How can a protein grip a helical surface that mixes greasy side chains with polar groups already content in water? That is the problem at this site on 5-carboxymethyl-2-hydroxymuconate delta-isomerase from Pseudomonadota, where leucines lie among an aspartate, a glutamine and exposed backbone.

Target sequence: MPHFITECTDNIRQQAQLPALFAQVSLLLAGSGLFPLGGIRSRAHWIDTWQMADGRHEYAFVHMTLKIGHGRTPDQLQPVMNDLFALIKTHFAPLMAERYLALSLAVEELPEVLNFKQNNVHALFRKD

Starting nanobody: ELQLVESGGGLVQAGGSLTVSCAASGRVSRLYVTAWSRQAPGKERELVAGISSEGNIFYADTVKGRFTISRDNAKNTLYLQMNSLKPEDTAMYYCAALAIPASNPGGVVLYWGQGTQVTVSG

Modelled complex:
Amino acid sequence: MPHFITECTDNIRQQAQLPALFAQVSLLLAGSGLFPLGGIRSRAHWIDTWQMADGRHEYAFVHMTLKIGHGRTPDQLQPVMNDLFALIKTHFAPLMAERYLALSLAVEELPEVLNFKQNNVHALFRKD
Amino acid sequence: ELQLVESGGGLVQAGGSLTVSCAASGRVSRLYVTAWSRQAPGKERELVAGISSEGNIFYADTVKGRFTISRDNAKNTLYLQMNSLKPEDTAMYYCAALAIPASNPGGVVLYWGQGTQVTVSG
């Protein structure tokens, strides 16, 4: 059940177009066959206080974390994660051409134990 | 450039069936996913069903068991067969494709059709 989390400097709030990015991320992850659609959750955390490098320019950053469940091999994940970062780079390419912008993606595996879930969204819309 | 054109929408009674189609034209260097999304009045667009280039199929839980996605590669057409329709299935249905266009092989693009209206009464 993947969580796609974006931490964005708020000086790019209008230009980042994160809802469009999230739609693409959901399609890619669901289409991979590795992640059920109902488990994919994307969100933005806007940062109003930050320091980057020397602080002397209008710097911006987007740090992305994909948190996934356990049980997938590196061979399964690497092609999908390469495609995910290619998709991210494409989405931000126009903004990268106009300003100083740092992009990063980290993939984190949630533990097998001490990992608790209850999700009634599936059951609410499930049809027999 | 990839173009997507939906058809087959219309008015149908609750419990009825309807199939919508999406004809795709244009060249891509890589196709990741083709999918159906829908948007009801006053609601956000939601992903309904999709099929990857490798044949992986996924559905939203709200439509699982009632809707069937399929693709005819010879006709370059994506289908969504909708059975046991409910009034809450009323929405504009959009075809979508996540692909790298042949004209710009470095860029991943999400393409949308213009949509076809499905209205379920009763």

All structures and binding effects here are computed, and none has been checked by experiment. Numbering is sequential along each chain, and the CDRs are the nanobody's variable loops. Each variant changes the baseline, the best binder so far, and is compared with it.

## Variant 1

Q: V33 in CDR1 rests against target L27. What does V33M do?

A: It is predicted to diminish binding, and no reliable pose emerges. Methionine may be too long for this space.

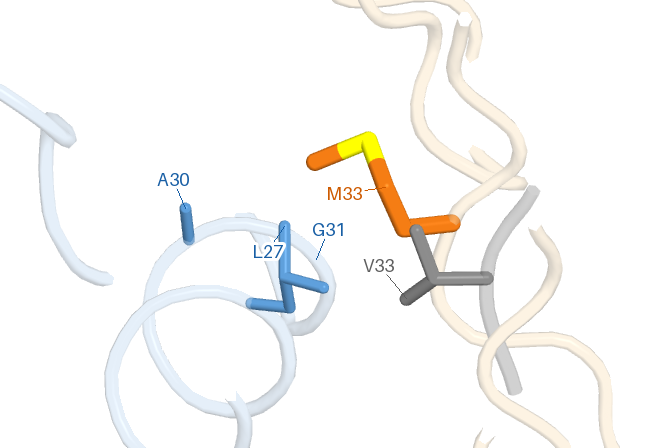
V33M near target L27, A30 and G31, with the old side chain gray, the new one orange and target residues blue. Only one of the repeated predictions is pictured each time, with dashes for its possible hydrogen bonds; a bond that most other predictions lack is treated as absent in the text.

## Variant 2

Q: R30 in CDR1 forms a salt bridge with target D83. In CDR2, F58 covers target A30, G31 and L37, and Y59 grazes L37. How do R30E, F58V and Y59V fare?

A: The calculation strongly disfavors them and cannot place the binder confidently. Charge repulsion and lost ring packing are both plausible causes.

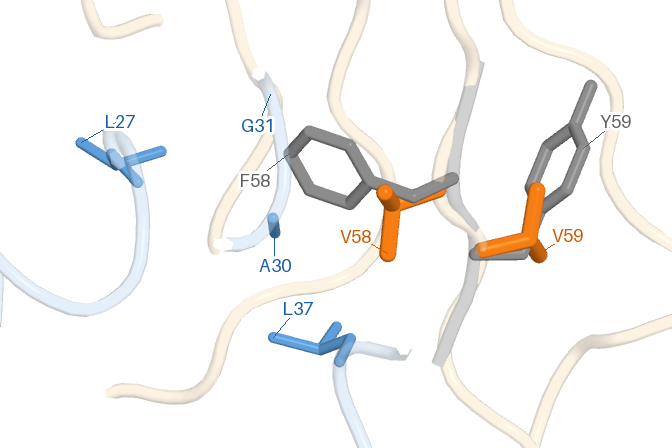
F58V and Y59V, laid onto the baseline pose, near target L27, A30, G31 and L37.

## Variant 3

Q: What about F58Y with Y59R, at the same two positions beside target L37?

A: Predicted binding diminishes sharply, with no dependable pose. Added polarity may suit this nonpolar patch poorly.

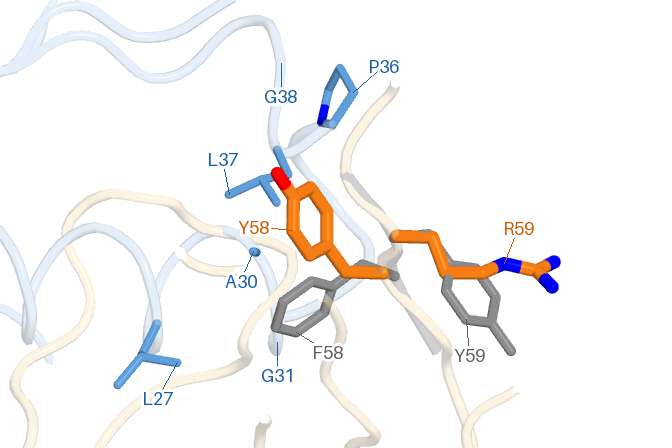
F58Y and Y59R, laid onto the baseline pose, near target A30, G31 and L37.

## Variant 4

Q: N56 in CDR2 hydrogen-bonds to the backbone of target G31 and S32, L98 in CDR3 meets target Q24 and L28, and binder V33 meets target L27. What follows from V33I, N56Y and L98F?

A: The trio is heavily disfavored by the calculation, and its placement is uncertain. All three side chains grow, suggesting crowding, and the asparagine amide is lost.

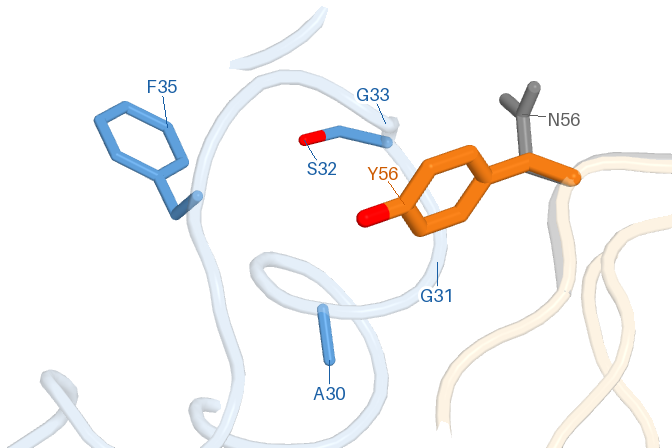
N56Y, laid onto the baseline pose, near target G31, S32 and G33.

## Variant 5

Q: Y32 in CDR1 lies against target L28 and D83, and binder F58 against target A30, G31 and L37. How do Y32L and F58H compare?

A: They are predicted to diminish binding greatly. Without a trustworthy pose, histidine's polarity is only one candidate explanation.

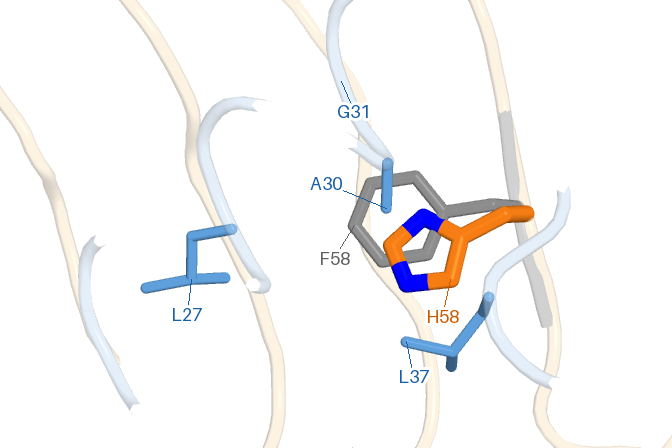
F58H, laid onto the baseline pose, near target L27, A30, G31 and L37.

## Variant 6

Q: What does F58Y do alone, adding a hydroxyl to the ring over that patch?

A: The calculation disfavors it, again without a clear pose. The hydroxyl may lack room or a partner. This loss is milder than in variant 3, suggesting that Y59R adds a cost there.

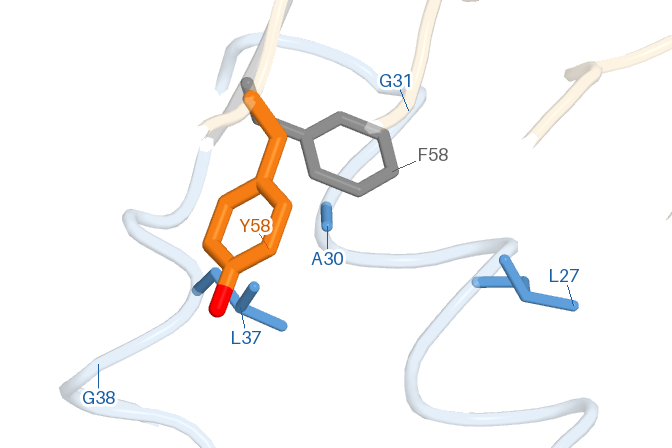
F58Y, laid onto the baseline pose, near target A30, G31, L37 and G38.

## Variant 7

Q: L110 in CDR3 contacts target Q24 and L27. What if L110G removes its side chain?

A: This is predicted to boost binding greatly and becomes the baseline. The G110 backbone hydrogen-bonds to target Q24 and the pose shifts: binder L47 reaches target S26 and binder W112 reaches target L27, while binder S52 loses its bond to target G31. Glycine may let the nanobody settle differently.

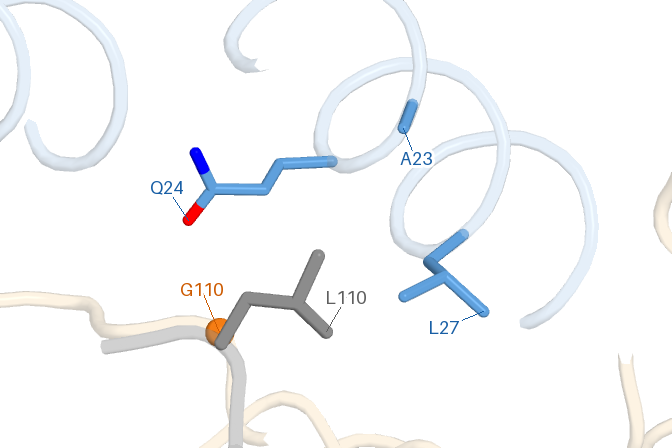
L110G near target A23, Q24 and L27.

## Variant 8

Q: I100 in CDR3 has no steady contact with the target. What does I100Y bring?

A: Predicted binding is essentially unchanged, so I100 stays. Y100 hydrogen-bonds to target D83, but binder Y32 trades its own bond there for one to the target L28 backbone, and binder W112 leaves target L27. Gains and losses may cancel.

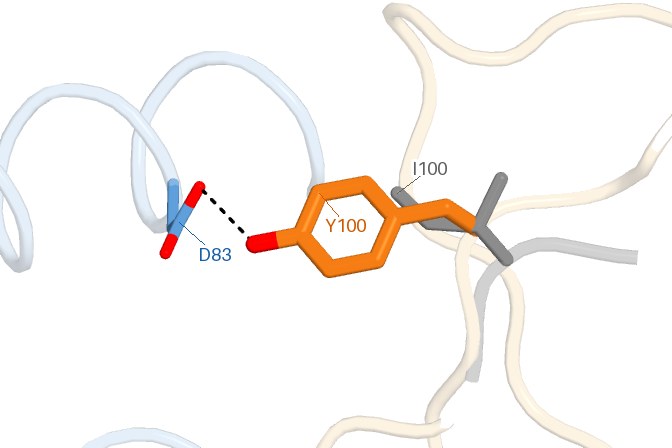
I100Y near target D83.

## Variant 9

Q: Binder Y32 touches target L28 and hydrogen-bonds to D83, while binder G110 bonds to target Q24. What happens with Y32I and G110L?

A: The calculation favors the pair, and both carry forward. I32 only grazes the tyrosine's former partners, L110 rests against target Q24, and binder L98 exchanges target Q24 for L87. Leucine's return suggests that the preference at 110 depends on its surroundings, though neither substitution is isolated here.

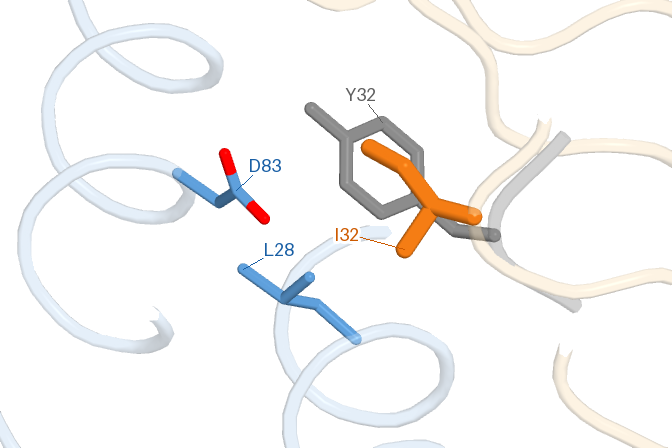
Y32I near target L28 and D83.

## Variant 10

Q: A35 in CDR1 skims target L27, and G107 in CDR3 skims target A86 and T90. What comes of A35V and G107F?

A: They are predicted to diminish binding. V35 now presses on target L27 and F107 on target T90, but binder L47 and F58 both lose target L37. The added bulk may displace existing packing.

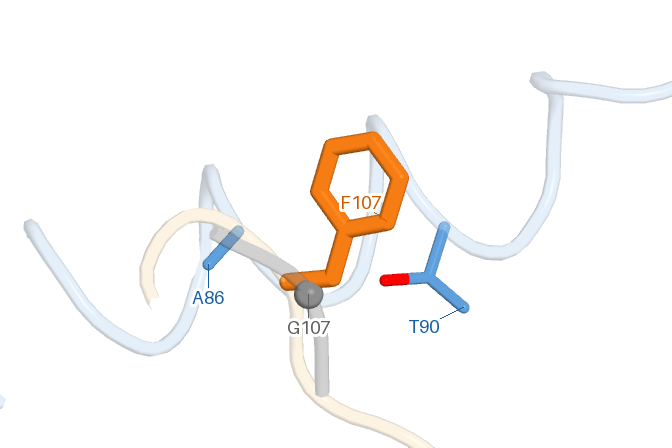
G107F near target A86 and T90.

## Variant 11

Q: Binder N56 bonds to the backbone of target G31 and S32 and touches G33. How does the similarly sized N56L fare?

A: It is strongly disfavored by the calculation. Both hydrogen bonds vanish, leucine makes only glancing contact, and binder L47 loses target L27 and L37. The amide probably anchors CDR2 in a way that a hydrocarbon cannot.

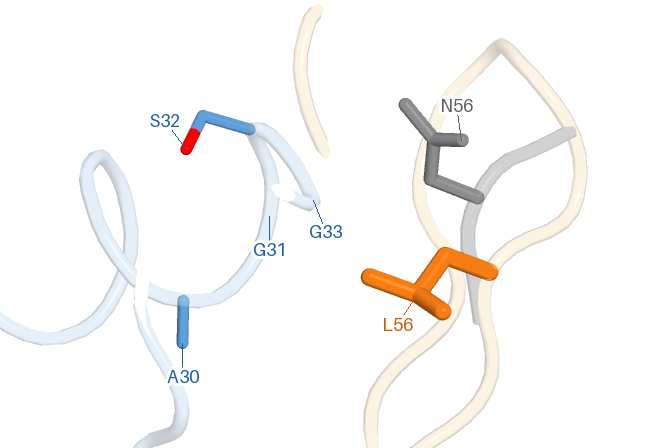
N56L near target A30, G31, S32 and G33.

## Variant 12

Q: E54 in CDR2 makes no lasting target contact. What does E54D change?

A: The calculation is about neutral, and E54 stays. Aspartate keeps the charge and likewise stays clear of the target. Binder N56 loses its bond to target G31, with no evident cost.

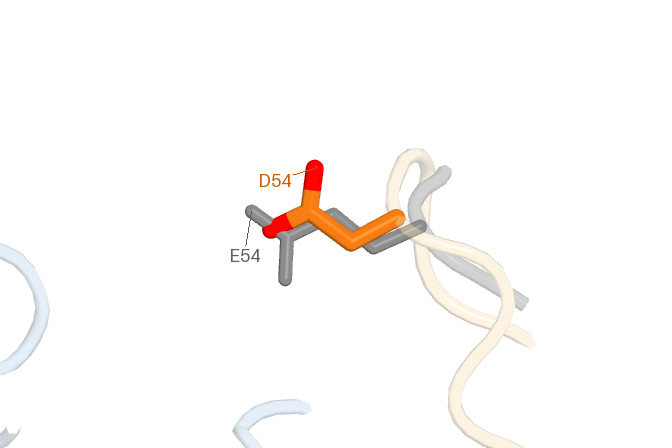
E54D, with no target residue close enough to draw.

## Variant 13

Q: Binder F58 covers target A30, G31 and L37; in CDR3, G106 brushes target A86 and L110 meets target Q24. What of F58V, G106V and L110S?

A: Predicted binding diminishes steeply. V58 retains only target A30, V106 remains peripheral, and S110 gains a hydrogen bond to target Q24. Losing the ring is a likely cost, although the effects cannot be separated.

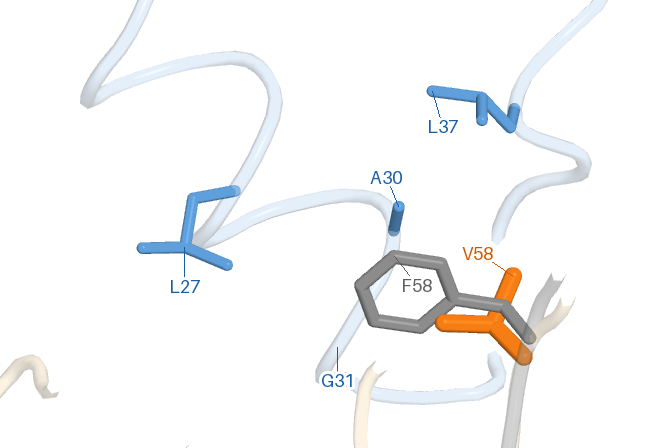
F58V near target L27, A30, G31 and L37.

## Variant 14

Q: T34 in CDR1 has no stable target contact, binder G107 skims target A86 and T90, and binder L110 meets target Q24. How do T34M, G107A and L110I fare?

A: Together they are predicted to boost binding, and they enter the baseline. A107 sits against target T90, I110 keeps target Q24, and M34 stays out of the interface. The alanine methyl may fill a small gap, but no single substitution can take the credit.

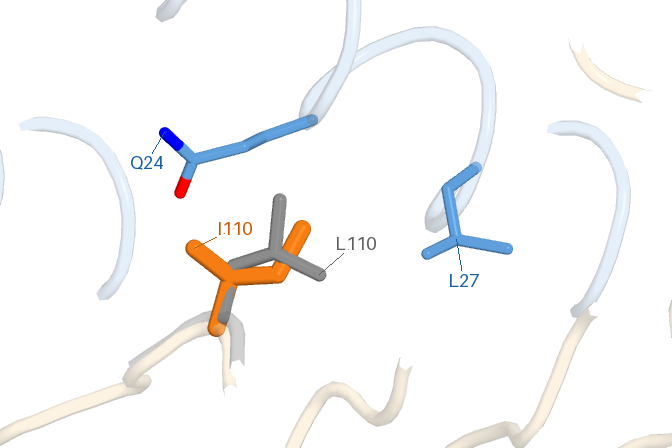
L110I near target Q24 and L27.

## Variant 15

Q: V108 in CDR3 nestles among target D83, A86 and L87, its backbone bonded to target T90, which binder V109 brushes. What do V108W and V109T do?

A: The calculation strongly disfavors them. W108 adds packing against target L28 and T90, but T109 disengages, binder A107 loses target T90, and binder F58 loses a contact with target L27. The large indole may unsettle the fit.

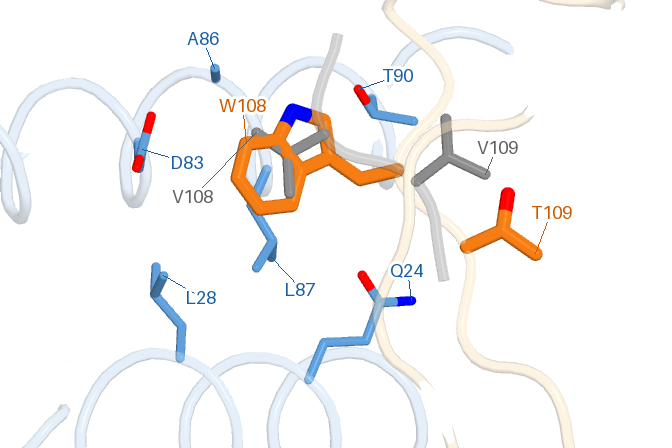
V108W and V109T near target L28, D83, A86, L87 and T90.

## Variant 16

Q: With those valines still facing the target helix from D83 to T90, what about V108I and V109W?

A: This pair is predicted to diminish binding. I108 keeps valine's contacts and W109 still only brushes target T90, so the contacts do not explain the loss.

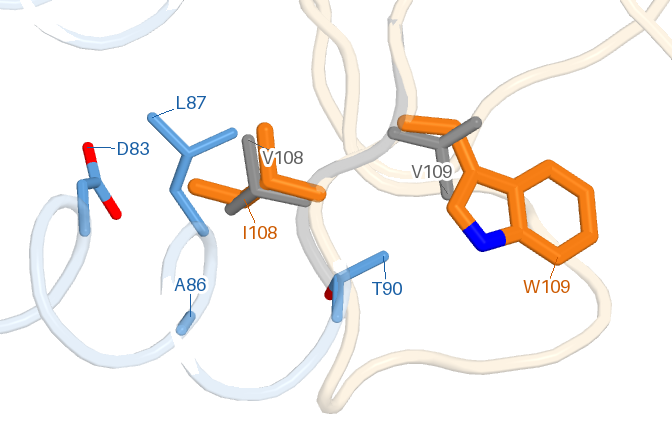
V108I and V109W near target D83, A86, L87 and T90.

## Variant 17

Q: Binder V33 meets target L27, binder N56 bonds to target G31 and S32, and binder F58 spans target L27, A30, G31 and L37. What follows from V33L, N56Q and F58H?

A: They are heavily disfavored by the calculation, leaving no convincing pose. The longer amide may miss its backbone partners, while the other substitutions may disturb nonpolar packing.

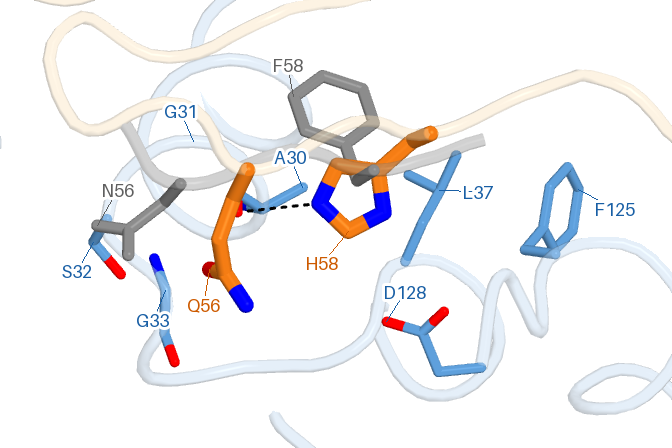
F58H and N56Q near target A30, G31, S32, G33 and L37.

## Variant 18

Q: Binder V33 and F58 share target L27. What happens with V33Y and F58W?

A: Predicted binding diminishes greatly, and the binder's position is unresolved. Two larger side chains may compete for limited room.

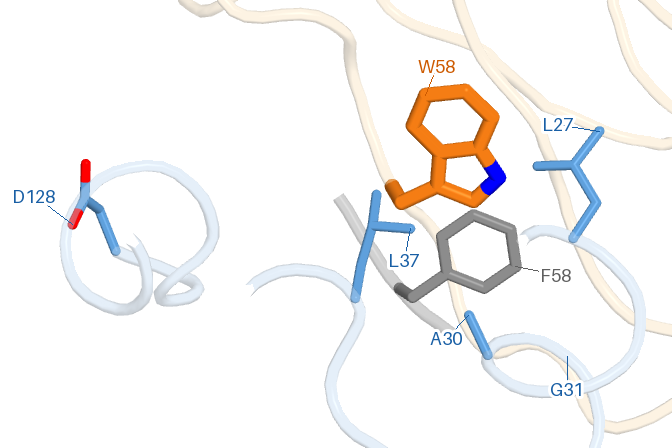
F58W near target L27, A30, G31 and L37.

## What the target wants

Variant 14 ranks best overall. It differs from the start by Y32I, T34M, G107A and L110I, is strongly favored over it by the calculation, and has a confidently modeled interface.

Final sequence: ELQLVESGGGLVQAGGSLTVSCAASGRVSRLIVMAWSRQAPGKERELVAGISSEGNIFYADTVKGRFTISRDNAKNTLYLQMNSLKPEDTAMYYCAALAIPASNPGAVVIYWGQGTQVTVSG

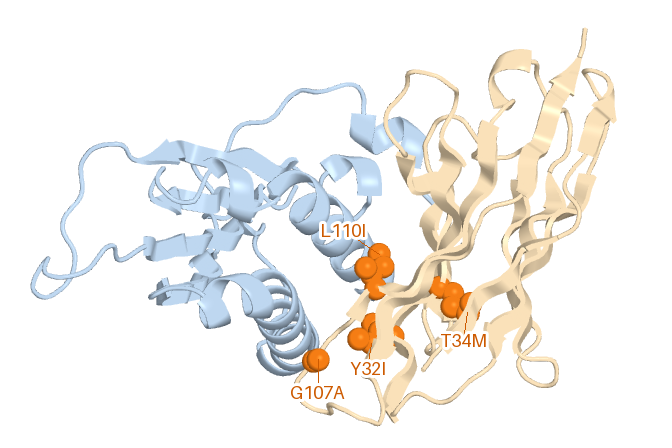
The final complex, with the target pale blue, the binder pale orange and side chains that differ from the start as orange spheres.

The predictions most clearly favor asparagine at binder position 56, bonding to the backbone of target G31 and S32, phenylalanine at 58 over the patch around target L37, and compact valine at 33 against target L27. Binder L47 and L98 extend this leucine-rich contact, while binder R30 pairs with target D83.

In CDR3, the favored combination sets small nonpolar A107 and V108 against the target helix bearing T90, and isoleucine at 110 beside target Q24, though the choice at 110 appears to depend on context. The predictions argue against replacing binder N56 or F58, lengthening residue 33, or adding large rings at 107 to 109, although those rings appear only alongside other substitutions. In these models, a new contact is worth little if it displaces the packing already there.